Leucines, methionines and aromatic rings lie side by side with glutamates, threonines and asparagines along the helices of cytochrome b562 from Alteromonadales. A binder for this surface has to cover the greasy patches while offering the polar groups something in return for the water it displaces. Our candidate is a 67-residue minibinder that lays two helices against the site. All structures and binding effects here are a model's predictions, presumably reasonable guesses, and none are measured.

The target sequence: MKKLQTLITTAFALGLSMSVLNLATADEKYNHFPSLAAPDLKTALCNLSQYNSKLSDITSKNELSTEDMLKVHELTYTLENALIQLTKDLETMAVELEKVHKASERLDQQTIKTSGEKYASAMQQVFAQTKCN

The starting binder: MESLRELLRELQELIREFLRILREFKKGPLSPDQMKQTVRELNFIFQAIIRQLKKIPEAAEEEKDSD

Each design makes one or two swaps in the parent sequence, meaning the best binder so far, and is judged against it.

The first design is Q47N, and its predicted standing is below the parent sequence. Q47, on the binder's second helix, hydrogen-bonds to the target's N52 and S56. Asparagine offers the same amide on a chain one carbon shorter, so it may fall short of those partners. The model cannot place this variant on the target with confidence, which leaves that explanation an inference.

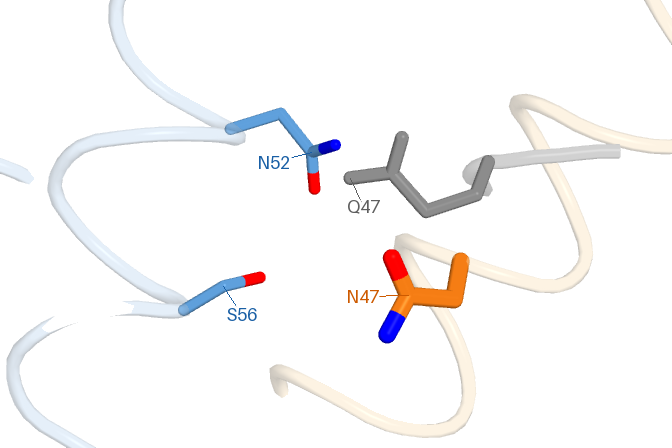
Q47N beside target N52 and S56, with the old side chain in gray, the new one in orange and the target's residues in blue. Each close-up shows one of several predicted models, with close polar atoms joined by dashes; the text follows the consensus of the predictions, so the two can differ.

By the model's reckoning, L8Y with K26S is a weaker binder than the parent sequence. On the first helix, L8 rests against target M93 and K26 forms a salt bridge with target E80. Tyrosine brings a bulky ring to the first spot and serine removes the charge from the second. No reliable pose emerges, and either swap could be responsible.

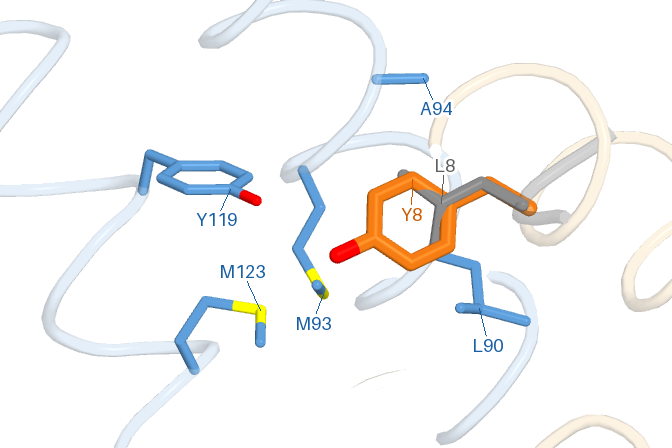
L8Y, laid onto the earlier design's pose, near target L90, M93 and A94.

One would expect I15E to bind more weakly than the parent sequence. I15 sits mid-way along the first helix, against the target's L83 and L86. The variant's placement is uncertain, but burying a carboxylate between leucines would cost it its water and give it no partner.

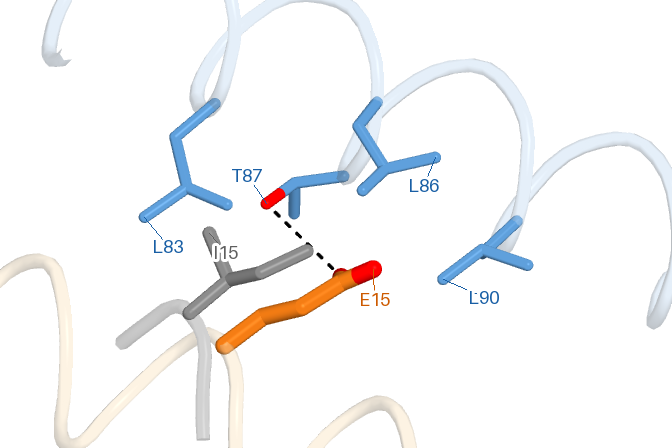
I15E near target L83, L86, T87 and L90.

K36H with V39W is predicted to underperform the parent sequence. Early in the second helix, K36 leans on target L64, while V39 nestles among target T59, L64 and V72. Tryptophan may be too large for a valine's niche, though with histidine arriving too and no trustworthy complex to inspect, the cause stays open.

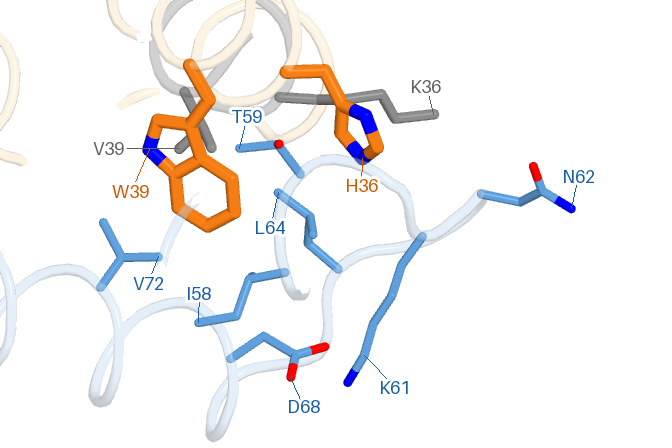
V39W and K36H near target T59, K61, L64 and V72.

The model reckons Q47N with P57I a weaker binder than the parent sequence. P57, late in the second helix, lies against target V126 and F127, and the variant has no dependable pose. Since shortening Q47 is already unfavorable alone, we learn little about isoleucine at 57.

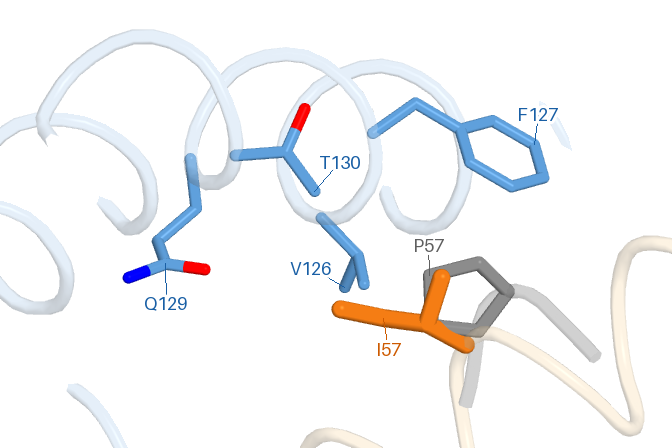
P57I, laid onto the earlier design's pose, near target V126 and F127.

F25D with N43Q should, on prediction, hold the target more loosely than the parent sequence does. The binder's F25 covers target V72, and its N43 both touches and hydrogen-bonds to target T59. Aspartate replaces a greasy ring with a charge, and glutamine pushes the amide farther out. Either could hurt, and the model settles on no clear arrangement.

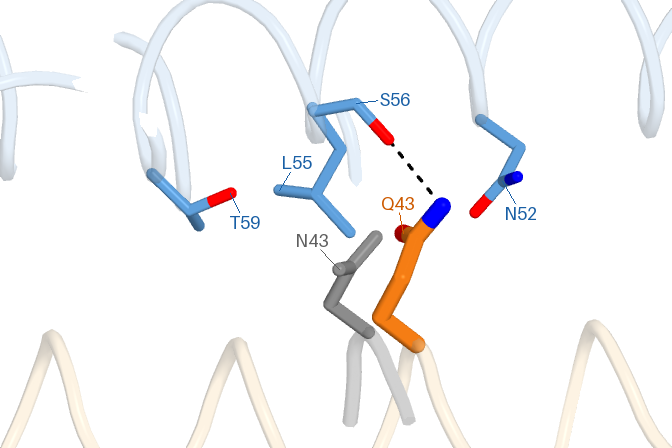
N43Q near target N52, S56 and T59.

I49E also comes out behind the parent sequence in the prediction. I49, on the second helix, only grazes target L83, so lost contact explains little. Perhaps a charge is unwelcome beside that leucine, or it disturbs the packing between the binder's own helices. The pose is too uncertain to say.

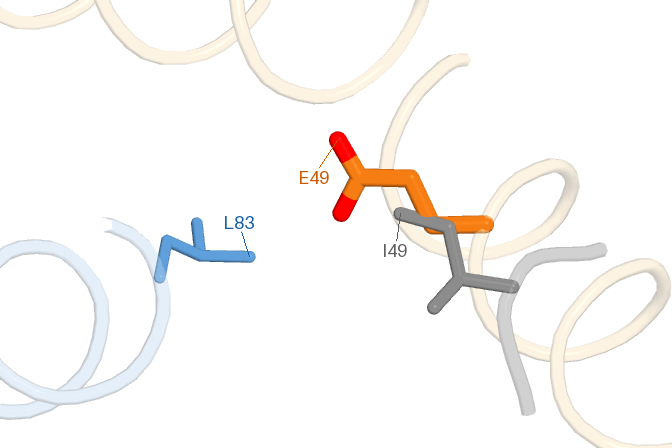
I49E beside target L83.

By the model's estimate, L19I with L53I binds less well than the parent sequence and lacks a convincing pose. The binder's L19 lies against target E80 and L83, and its L53 against target L45 and L86. Both swaps preserve size and greasiness but move the branch next to the backbone, which suggests that shape matters in at least one of these spots.

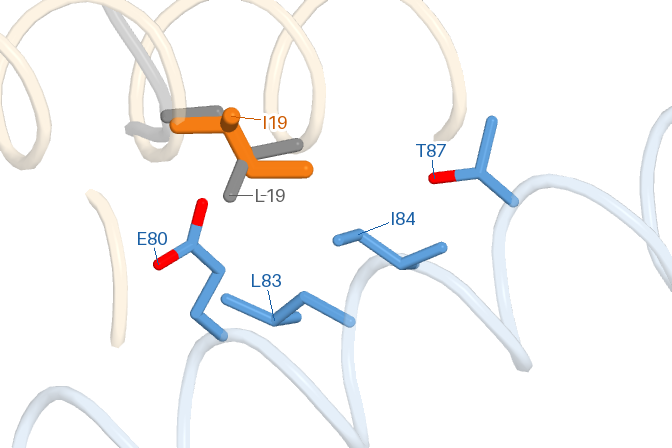
L19I near target E80, L83 and I84.

We would expect F18M with A60S to bind more weakly than the parent sequence. F18 presses on target L83 from the first helix, while A60, at the far end of the second, just brushes target M123 and F127. One swap trades a rigid ring for a flexible chain, and the other puts a hydroxyl near greasy neighbors. The variant cannot be placed reliably, and the two effects cannot be separated.

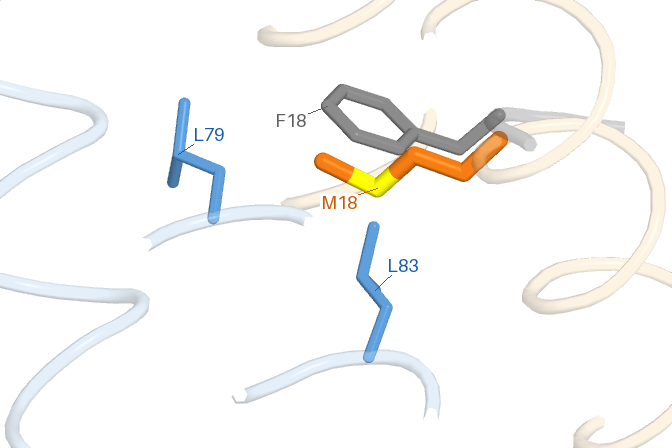
F18M beside target L79 and L83.

K26Y with L53S has a lower predicted standing than the parent sequence. Tyrosine cannot replace the lysine's salt bridge to target E80, and serine is too small and polar to cover target L45 and L86 as leucine does. Both are plausible losses, though again the binding pose is unresolved.

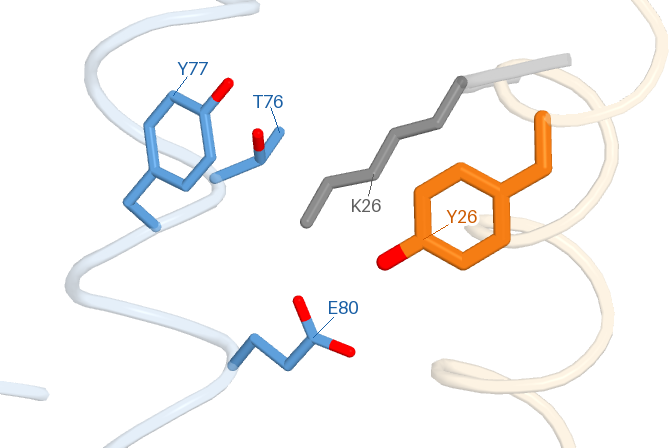
K26Y, laid onto the earlier design's pose, near target T76, Y77 and E80.

As the model sees it, M35F with Q47A is a weaker binder than the parent sequence. M35, near the start of the second helix, meets target M69, where a stiff ring might fit less easily. Alanine at 47 cannot hydrogen-bond to target N52 or S56. The complex is uncertain, but the result agrees with Q47N in hinting that this position needs a polar group with reach.

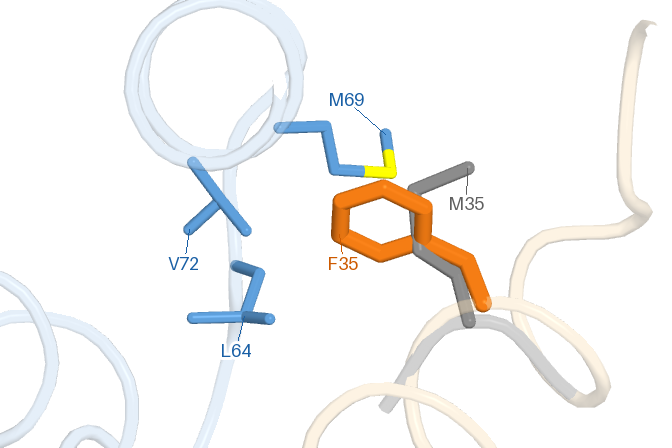
M35F near target L64, M69 and V72.

One would expect F46N to loosen the grip relative to the parent sequence. The ring of F46, in the middle of the second helix, sits among the target's L48, N52, L55 and L79. A small amide would probably leave that largely hydrophobic pocket underfilled, and the model finds no secure pose for it.

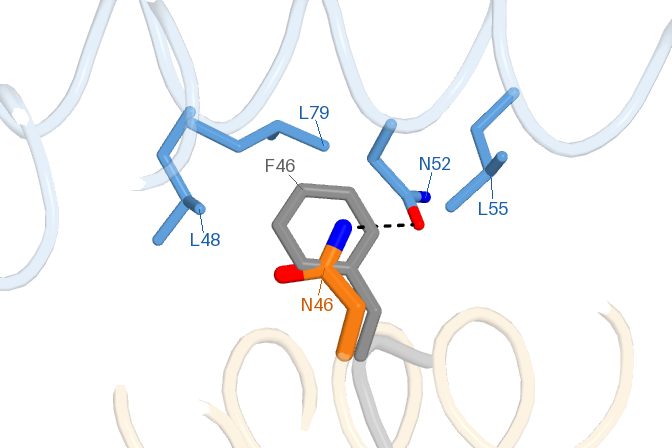
F46N among target L48, N52, L55 and L79.

Q12K with I50M is predicted to outperform the parent sequence by a wide margin. On the first helix, Q12 touches target L90 and E91, whereas K12 rests on E91 alone. The opposite charges may suit each other, although no salt bridge appears. On the second helix, I50 hardly reaches target L48 and N52, but the longer, unbranched methionine settles against both. The binder's L8 also picks up target A94. The credit cannot be divided, and both swaps enter the new parent sequence.

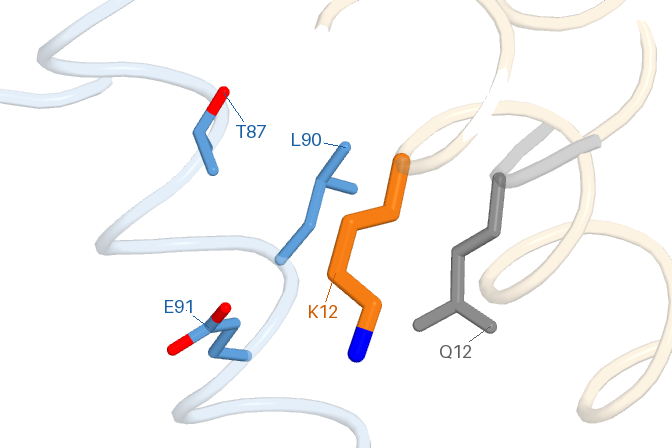
Q12K near target T87, L90 and E91.

By the model's reckoning, L22I with K26R is a stronger binder than this new parent sequence. Isoleucine at 22 keeps the leucine's contact with target T76 but gives up E80. Arginine at 26 keeps the lysine's salt bridge to E80 and its contact with target Y77, then adds packing against H73 and hydrogen bonds to the side chain and backbone of T76. The binder's F25 also gains contact with target V72. Arginine's broad, donor-rich tip is a tempting explanation, though it is not tested alone. Both swaps are carried forward.

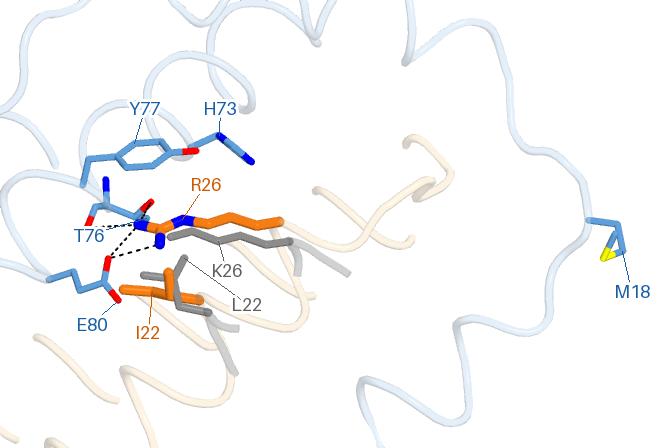
K26R and L22I near target H73, T76, Y77 and E80.

One would expect M1N with F18L to bind about as tightly as the parent sequence. At the binder's tip, M1 touches target H101, while asparagine finds no lasting partner. Leucine at 18 keeps target L83 but loses the ring's contact with L79. The pose shifts, bringing gains such as a salt bridge from binder R23 to target E80, and losses such as binder I49 leaving target L83. These may roughly cancel, and the parent sequence stays.

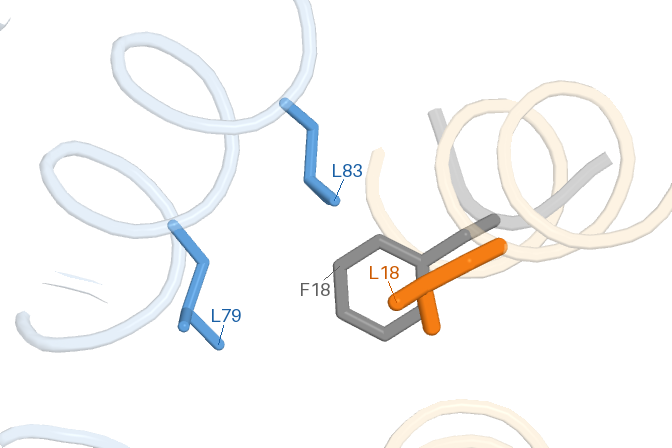
F18L beside target L79 and L83.

L4V is predicted to stand above the parent sequence. At the start of the first helix, valine touches the same target residues as leucine, L97 and Y119. Farther away, binder R40 gains a hydrogen bond to the backbone of target T59, and binder I56 loses target V126. The smaller side chain may let the binder seat differently, but the local contacts do not explain the gain. V4 joins the parent sequence.

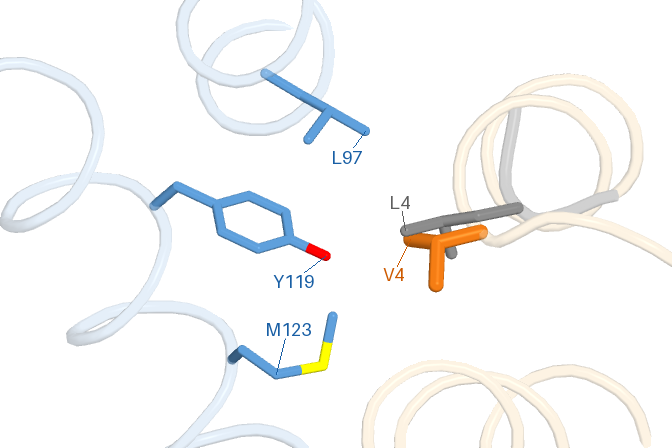
L4V near target L97, Y119 and M123.

The model rates R5L with L19I a weaker binder than the parent sequence. By now R5 only skims target L97 and E98, and leucine there makes firmer contact with A94 and L97. Isoleucine at 19 keeps target L83 but lets go of E80, while binder V39 gains target T59. Added contacts evidently need not help. L19I appears in an earlier losing pair too, which makes it a suspect without settling the matter.

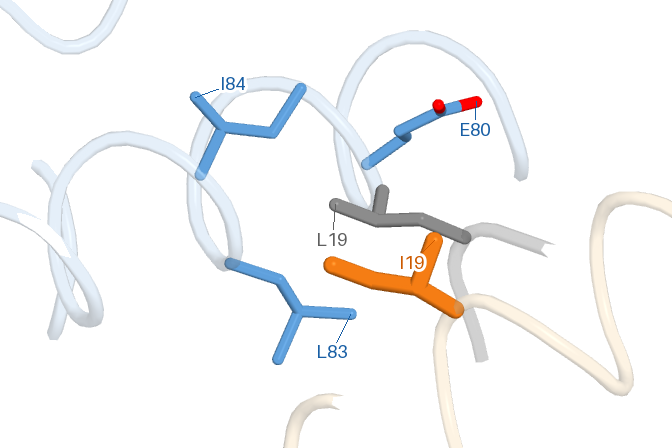
L19I near target E80, L83 and I84.

We would expect F25L with M50L to bind more weakly than the parent sequence. F25 covers target V72 and H73, whereas leucine meets T76 instead. At 50, leucine loses the methionine's hold on target L48 and only brushes Q129. The binder shifts and makes new contacts, including P32 with target L64, but its V39 leaves target L64 and V72, and its R40 loses the backbone of T59. The ring, the methionine or both may help keep the helices in register.

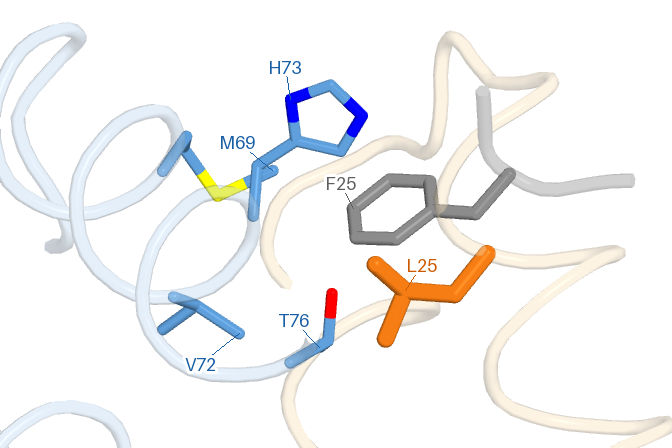
F25L near target M69, V72, H73 and T76.

L19H with N43T is predicted to underperform the parent sequence. Histidine at 19 still touches target E80 but no longer covers L83. Threonine at 43 still touches target T59 but loses the hydrogen bond. Binder L8 and I22 gain some packing, yet R26 and R40 lose hydrogen bonds to the target's backbone at T76, T59 and K61. The thinner polar network may account for the drop, and neither swap is kept.

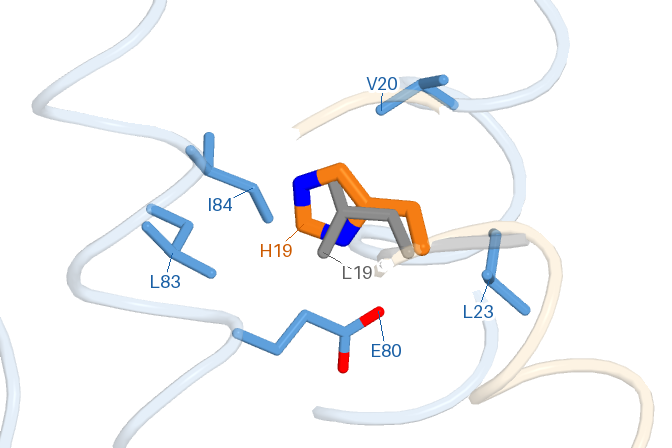
L19H, with the old binder laid onto the new pose, near target E80, L83 and I84.

The best design overall carries L4V, Q12K, L22I, K26R and I50M. It is predicted to bind far better than the starting binder, and its modelled interface is confident.

Its sequence: MESVRELLRELKELIREFLRIIREFRKGPLSPDQMKQTVRELNFIFQAIMRQLKKIPEAAEEEKDSD

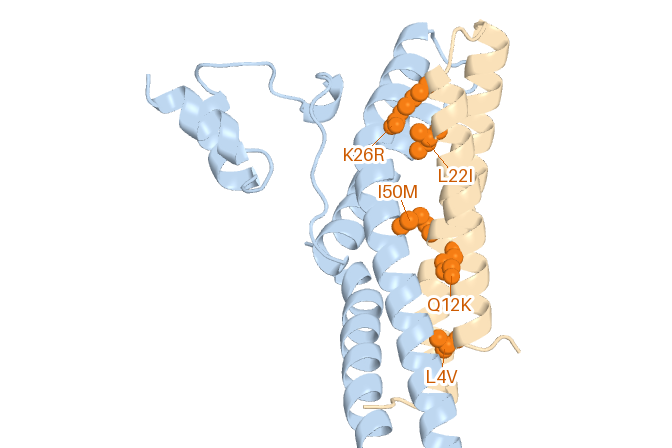
The whole final complex, with the target in pale blue, the binder in pale orange and the side chains that differ from the start as orange spheres.

What the predictions favor for this target is a hydrophobic core with well-placed polar anchors. The clearest evidence comes from single swaps: keep binder position 15 greasy against target L83 and L86, keep a large hydrophobic side chain at 46 among target L48, L55 and L79, and keep 49 nonpolar. Glutamine's reach is preferred at 47, facing target N52, and valine is preferred to leucine at 4, by target L97 and Y119.

Paired swaps give softer guidance. They favor methionine at 50 against target L48, together with lysine at 12, which lies on target L90 in the final model. They also favor arginine at 26 to engage target T76 and E80, together with isoleucine at 22. Leucines at 19 and 53, phenylalanine at 25, valine at 39 and asparagine at 43 look worth keeping, as does R40, which hydrogen-bonds to the target's backbone from T59 to N62. Positions 1 and 18 show some tolerance. The models argue against putting acids on the greasy face, shortening the polar anchors, and assuming that one hydrophobic shape can stand in for another.